Interviewer: The target is the 5'-deoxynucleotidase HDDC2 from Pterygota: MAAGNCANLLEFLQLVGKLKNIKRTGWVLCHVEDPERIAGHMYRMGIMTFLLDDDKSFDKVRCLKLALVHDLAECIVGDITPCCGVAPEEKHRREDNAMQELAQLAGSCGTELYCLYKEYEEQKTPEAKLVKELDRFDMILQAFEYETVESRPHGLQEFFDSTAGKFSHPLITSLVAELNKQRSEFEKEYSVPK

The starting binder is a nanobody: QVQLQESGGGLVQPGGSLRLSCIASGRISDIFYMGWFRQVPGKERTFVSGIFLDDDGTYYVNSVKGRFTISRDRAKNTVYLQMNSLKPEDTAVYYCAAILLDNGDVYWGQGTQVTVSS

This is the structural model for those sequences.
Amino acid sequence: MAAGNCANLLEFLQLVGKLKNIKRTGWVLCHVEDPERIAGHMYRMGIMTFLLDDDKSFDKVRCLKLALVHDLAECIVGDITPCCGVAPEEKHRREDNAMQELAQLAGSCGTELYCLYKEYEEQKTPEAKLVKELDRFDMILQAFEYETVESRPHGLQEFFDSTAGKFSHPLITSLVAELNKQRSEFEKEYSVPK
Amino acid sequence: QVQLQESGGGLVQPGGSLRLSCIASGRISDIFYMGWFRQVPGKERTFVSGIFLDDDGTYYVNSVKGRFTISRDRAKNTVYLQMNSLKPEDTAVYYCAAILLDNGDVYWGQGTQVTVSS
């Protein structure tokens, strides 16, 4: 089958388009007032791949593709978090089934989308591991932004705790250090009496 | 958009049973997951049990497996939590939650107190 028919491609695009509206569950459960949507998270991860150095240890274009694909399944299965109590194996099964459905609708490019999803899930390639670091960094950057906007210093500390020690790429570790510095400065400024 | 109405809490002796109910109303067609969470004063809400509405797959925290059973009545848009062999550590406010697929919103009930004491 060369390309899927346009009805299938339109359905694929409409499903993927739901990511623009689905709030990330972790923020909703933490009572963030205006939580980011899944697509926004994926977009910023994609932008971050441009900041990575061009070297032979990894492929920046592959990282970009992984960032854009890694949460596609959520348009069908929703954003399943650990707080939902679903075992990792069941979450992976639901996401795999969803990615197979999306691949079926996407026609000739469907195999690539599914392979990128599997590459990210398996966490064996340098690119998949690096994109996981971007995912974690985007999360704590977003958490700090919410702490600042909502005037809740340390209010989202659990996200920082869950990623401690999980960054190794030189650029990302430098960004984490700067984020922590700015976060510390915000906390000092907030605690000063007006 | 979604309203959740809980019932069935109360005071019970260790080893006793209670059945919690959660009736969903409003814009319920987009709910993909419903569940029960519980909260002890001074601590965060924690997961107890949940059910996916597409295939009725059920999930339980380890401490309640074999004692609690989640189920639903599709016709009444109601989710139940049958709680058997209750222990003092099950004492908490129990909250029903519903998660919507279309926008990721989570809706909560007002909570129902379960107290297990001798």

Where do they meet?

Designer: With each chain numbered sequentially, the site centres on target residues 76 to 94, flanked by Lys23, Val28 and Leu29. All three binder CDR loops and some framework residues touch it. Nothing here has been measured: the structures and every effect on binding are model predictions.

Interviewer: What comes of p.Leu101Phe, p.Asp102Gln and p.Asn103His in CDR3?

Designer: Together they are predicted to be advantageous, and all carry forward. Leu101 only grazes the target, whereas Phe101 rests against its Thr25, Gly78, Asp79, Ile80 and Cys84. Gln102 gains a hydrogen bond to the target's Ile76 backbone, and His103 keeps the backbone bond to its Lys23. Fuller packing may help, but no swap earns the credit alone.

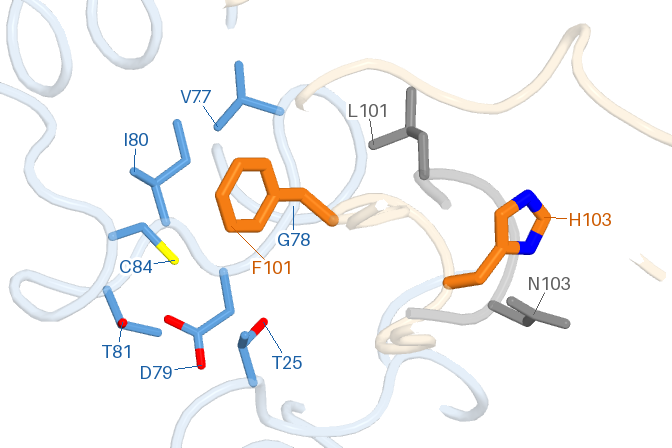
p.Leu101Phe and p.Asn103His near target Thr25, Gly78, Ile80 and Cys84, the old binder laid onto the new pose, with old side chains gray, new ones orange and target residues blue. Dashes in these pictures mark polar contacts in a single prediction; the text follows the consensus of the predictions, so the two can differ.

Interviewer: And p.Asp55Asn in CDR2?

Designer: It is predicted to be very damaging. Asp55 forms salt bridges with target Arg93 and Arg94, despite lying near the like-charged Glu90. Neutral asparagine gives those up, which may be why this design cannot be placed reliably.

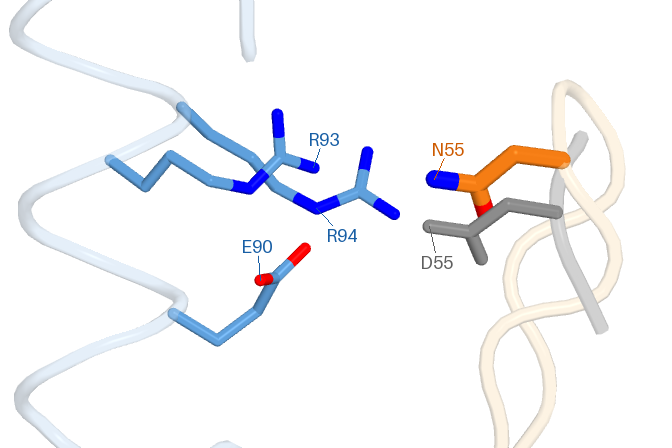
p.Asp55Asn beside target Glu90, Arg93 and Arg94.

Interviewer: How about p.Tyr59Phe, also in CDR2?

Designer: This swap is predicted to be helpful and joins the best design so far. Both rings lie against target Gly85, Val86, Ala87 and Glu90, so the contacts don't explain the gain. Tyr59 has already lost its starting hydrogen bond to that glutamate, so its hydroxyl may be dispensable.

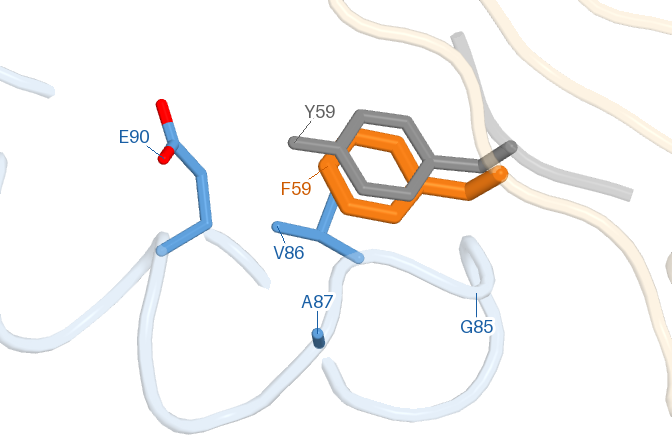
p.Tyr59Phe with target Gly85, Val86, Ala87 and Glu90.

Interviewer: What if CDR2 takes p.Asp54Thr and p.Phe59Leu?

Designer: The pair is predicted to destabilize the complex severely. Threonine cannot make Asp54's salt bridge to target Arg94, and leucine lacks the flat face Phe59 presents to target residues 85 to 87. With no dependable pose, either could be responsible.

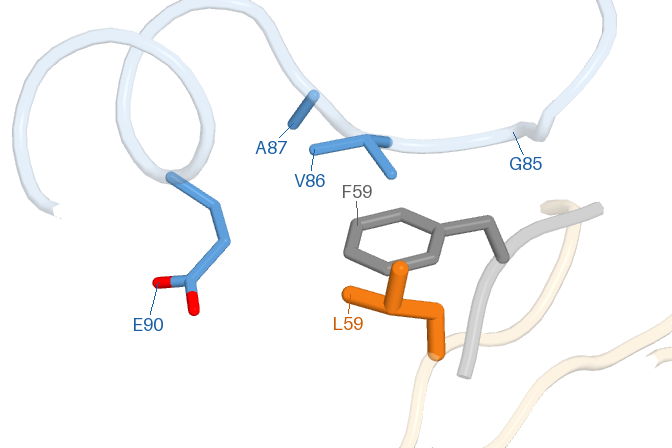
p.Phe59Leu near target Gly85, Val86, Ala87 and Glu90.

Interviewer: What about p.Phe59Lys with p.His103Ile?

Designer: That design is predicted to be very harmful. Lys59 still touches target Gly85 and Val86 but loses Ala87 and Glu90, despite the glutamate's opposite charge. Ile103 makes a backbone bond to target Lys23, which His103 only brushes in the best design so far. Lost ring packing may outweigh that bond.

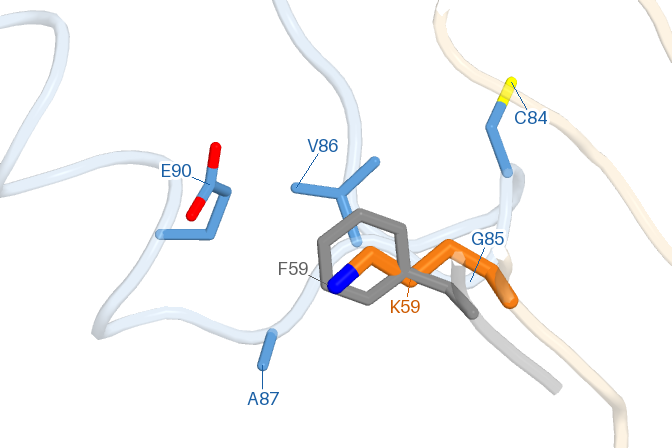
p.Phe59Lys alongside target residues 84 to 87 and Glu90.

Interviewer: How does p.Phe32Tyr fare in CDR1?

Designer: Compared with the best design so far, it is predicted to be highly damaging. Phe32 now leans on target Arg94. One added hydroxyl leaves no trustworthy pose, perhaps through crowding, though the contacts give no clear reason.

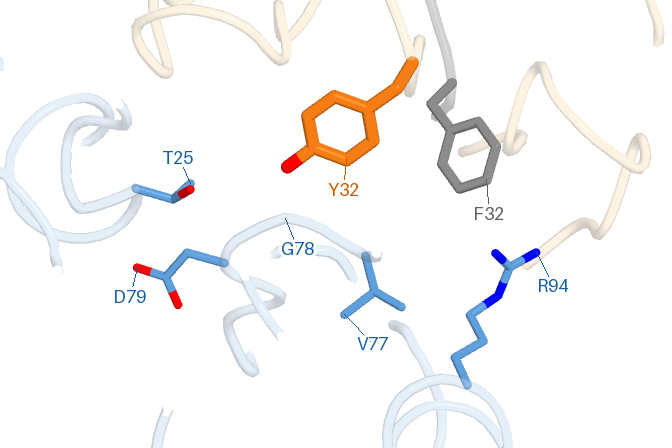
p.Phe32Tyr near target Gly78, Asp79 and Arg94.

Interviewer: Take p.Tyr33Asn in CDR1 with p.Phe52Trp in CDR2.

Designer: They are predicted to destabilize the complex greatly. Tyr33 hydrogen-bonds to the target's Cys84 backbone and packs against Cys84 and Val86, while Phe52 touches its Val86 and Arg94. Asparagine may be too short and tryptophan too bulky, but no convincing pose emerges to show which.

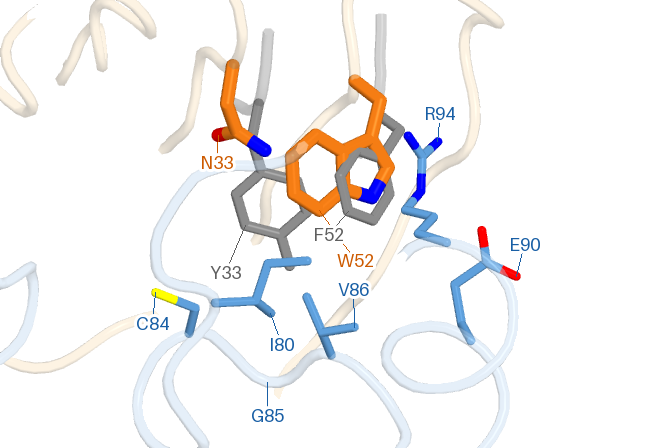
p.Phe52Trp and p.Tyr33Asn around target Cys84, Val86 and Arg94.

Interviewer: What happens with p.Phe52Leu, p.Phe59Tyr and p.Phe101Tyr?

Designer: The combination is predicted to be severely harmful, leaving the binder's placement uncertain. Leu52 removes a ring from target Val86 and Arg94, and Tyr101 brings a hydroxyl to the packing around target Gly78 and Ile80. Tyr59 restores a less favored residue, but earlier designs dock with it, so the other swaps probably contribute.

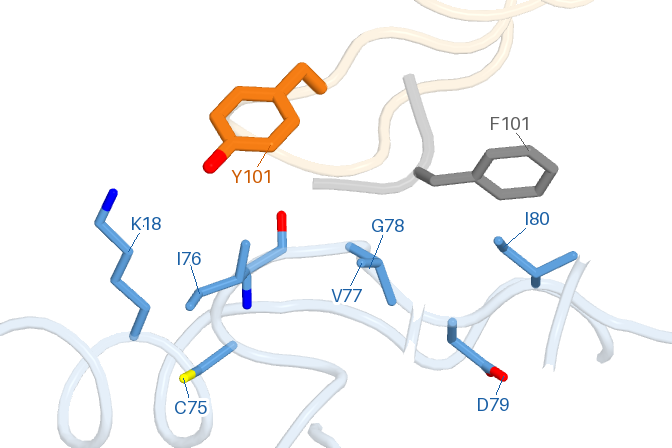
p.Phe101Tyr near target residues 75 to 80, the variant laid onto the earlier design's pose.

Interviewer: And p.Phe52Met with p.Val106Thr in CDR3?

Designer: These are predicted to be strongly damaging, with no settled pose. Methionine puts a flexible chain where Phe52 meets target Val86 and Arg94. Threonine resembles Val106 in shape, but its hydroxyl may suit the target's nonpolar Val28 and Leu29 poorly.

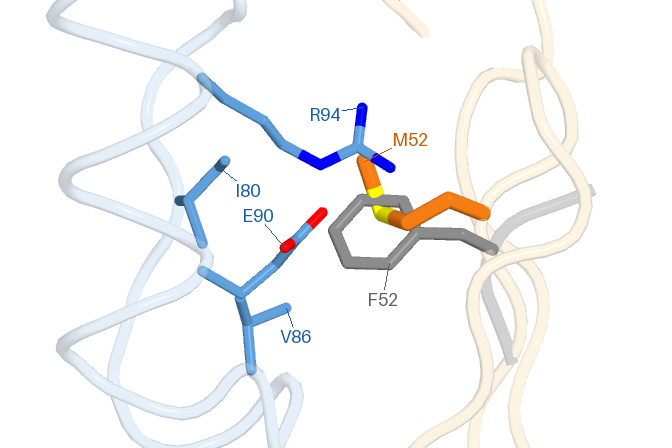
p.Phe52Met near target Ile80, Val86 and Arg94.

Interviewer: Consider p.Tyr33Gln, p.Phe52Tyr and, in CDR3, p.Ile99Tyr.

Designer: This set is predicted to destabilize the complex sharply, and the binder shifts. Gln33 hydrogen-bonds to the target's Ile80 backbone instead of Cys84. Tyr52 leaves target Val86 and bonds to Gly78 and Asp79, while Tyr99 trades target Cys84 for Gly78 and Ile80. Binder Phe47 also loses target Cys84 and Gly85. The new bonds apparently cannot repay the lost hold on that stretch.

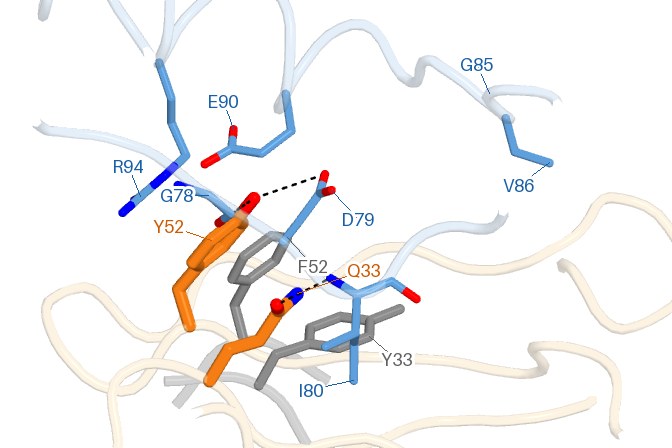
p.Phe52Tyr and p.Tyr33Gln among target Gly78, Asp79, Ile80 and Val86.

Interviewer: What does p.Gly104Leu do in CDR3?

Designer: Even alone, it is predicted to be very harmful. Gly104 skims target Ile22, Lys23 and Val28, and with leucine there the model finds no reliable arrangement. There may be no room for a side chain, or the loop may need glycine's backbone freedom.

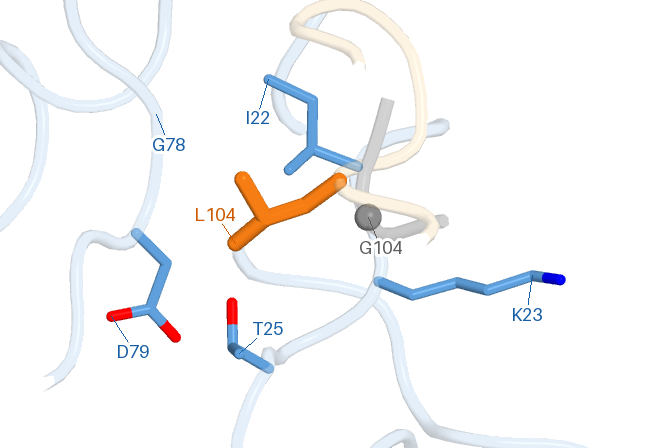
p.Gly104Leu near target Ile22, Lys23 and Thr25.

Interviewer: How about p.Phe52Lys with p.Asp55His?

Designer: Both together are predicted to be severely damaging, and the pose becomes uncertain. Lysine replaces Phe52's ring with a positive charge near target Arg94, while histidine gives up Asp55's salt bridges to target Arg93 and Arg94. Repulsion and lost packing are both plausible.

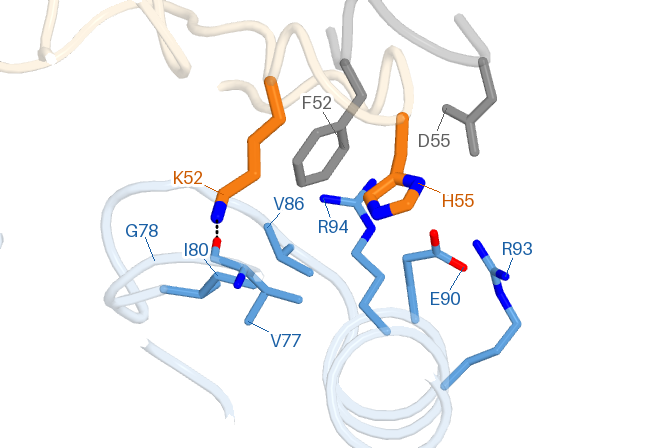
p.Phe52Lys and p.Asp55His near target Val86, Glu90, Arg93 and Arg94.

Interviewer: Suppose p.Ile31Asn in CDR1 accompanies p.Asp55Asn.

Designer: That pair is predicted to stabilize the complex greatly, and both swaps carry forward. Asn55 gives up the arginine salt bridges but hydrogen-bonds to target Glu90, which aspartate would repel. Binder Ile99 loses its packing on target Cys84. Neither residue at binder position 31 touches the target steadily.

Interviewer: Yet p.Asp55Asn alone is predicted to be very damaging.

Designer: Yes, in a design with Ile31 and Tyr59, whereas this one has Asn31 and Phe59. Lost salt bridges therefore cannot be the whole story. Context seems to matter, and the contacts don't show how.

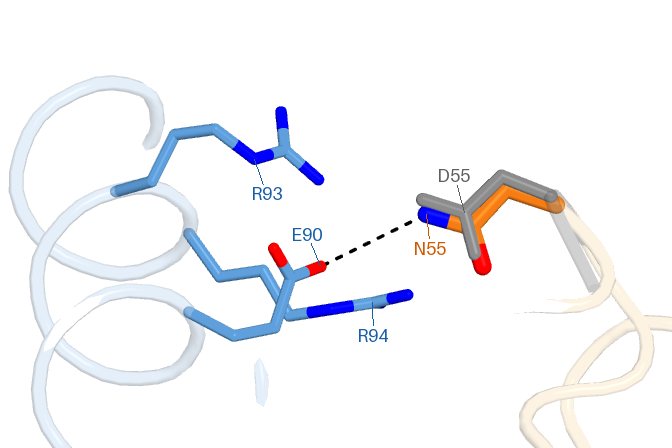
p.Asp55Asn with target Glu90, Arg93 and Arg94.

Interviewer: What of p.Asp54Arg?

Designer: It is predicted to be highly harmful, with no credible pose. Asp54 supplies the remaining salt bridge to target Arg94, and reversing its charge probably turns attraction into repulsion. That fits the earlier design containing Thr54, which also lacks the acid.

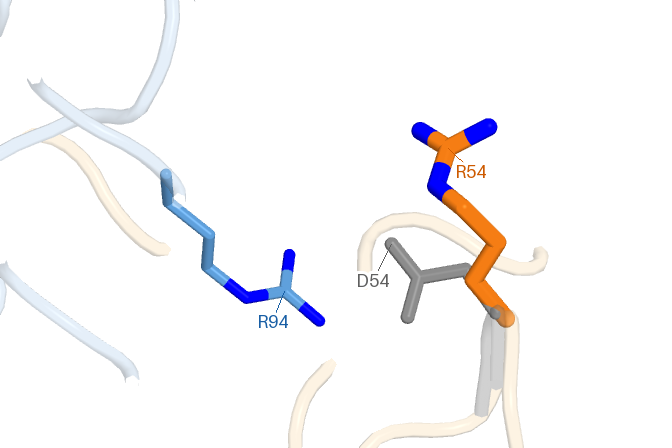
p.Asp54Arg beside target Arg94, the variant laid onto the earlier design's pose.

Interviewer: And p.Phe52Leu, p.Phe59Val and p.Ile99Ser?

Designer: The three are predicted to destabilize the complex heavily. Two rings bordering target Val86 shrink to aliphatic side chains, and serine replaces Ile99, which lightly touches target Thr25, Leu29 and Cys84. Too little nonpolar surface may remain, though no firm pose is available to check.

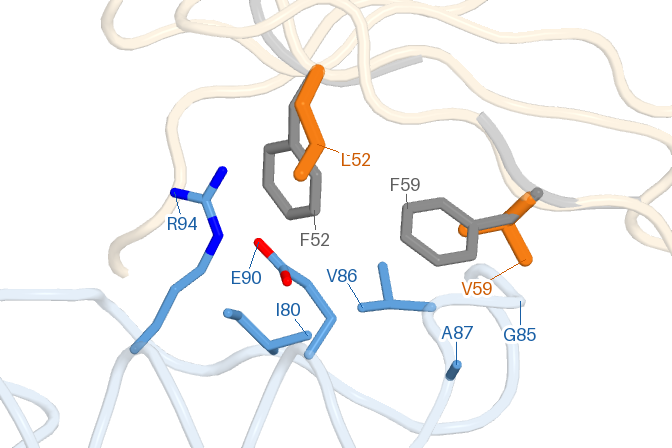
p.Phe59Val and p.Phe52Leu around target Val86, Glu90 and Arg94, the variant laid onto the earlier design's pose.

Interviewer: What about p.Tyr33Leu, p.Phe101Trp and p.Val106Pro?

Designer: This design is predicted to be very damaging, and its placement is unresolved. Leucine cannot make Tyr33's side-chain hydrogen bond to target Cys84. Tryptophan may overfill the space where Phe101 packs and makes a backbone bond to target Asp79. Proline could bend the loop where Val106 meets target Val28 and Leu29. Their effects cannot be separated.

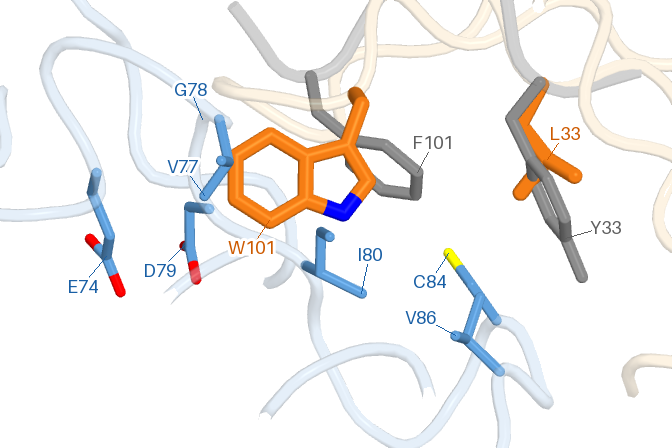
p.Phe101Trp and p.Tyr33Leu near target Asp79, Ile80, Cys84 and Val86, the variant laid onto the earlier design's pose.

Interviewer: Which design is best overall?

Designer: The one carrying p.Ile31Asn, p.Asp55Asn, p.Tyr59Phe, p.Leu101Phe, p.Asp102Gln and p.Asn103His. Its interface is modelled with confidence, and the swaps together are predicted to be highly advantageous over the start: QVQLQESGGGLVQPGGSLRLSCIASGRISDNFYMGWFRQVPGKERTFVSGIFLDNDGTFYVNSVKGRFTISRDRAKNTVYLQMNSLKPEDTAVYYCAAILFQHGDVYWGQGTQVTVSS

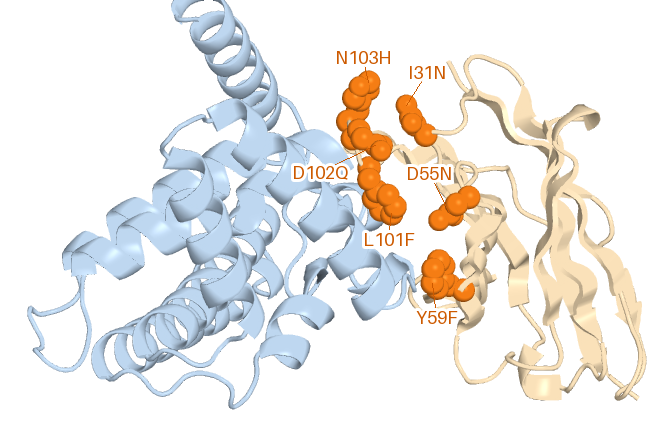
The final complex, target pale blue and binder pale orange, with side chains that differ from the start as orange spheres.

Interviewer: So what does this target want from a binder?

Designer: The predictions favor aromatic rings around target residues 78 to 87: Tyr33, with its hydrogen bond, and phenylalanines at binder positions 47, 52, 59 and 101. They favor an acid at binder position 54 for target Arg94, and asparagine at 55 for target Glu90, though only as seen alongside Asn31 and Phe59. On the other flank, binder His103 and Asp105 hold target Lys23 by a backbone bond and a salt bridge, while Val106 and Trp108 give target Leu29 nonpolar partners.

They disfavor a positive charge facing target Arg94, a hydroxyl on binder Phe32 or Phe59, and bulk at Gly104. Shrinking or enlarging the central rings also looks unfavorable, although that evidence comes from combined swaps.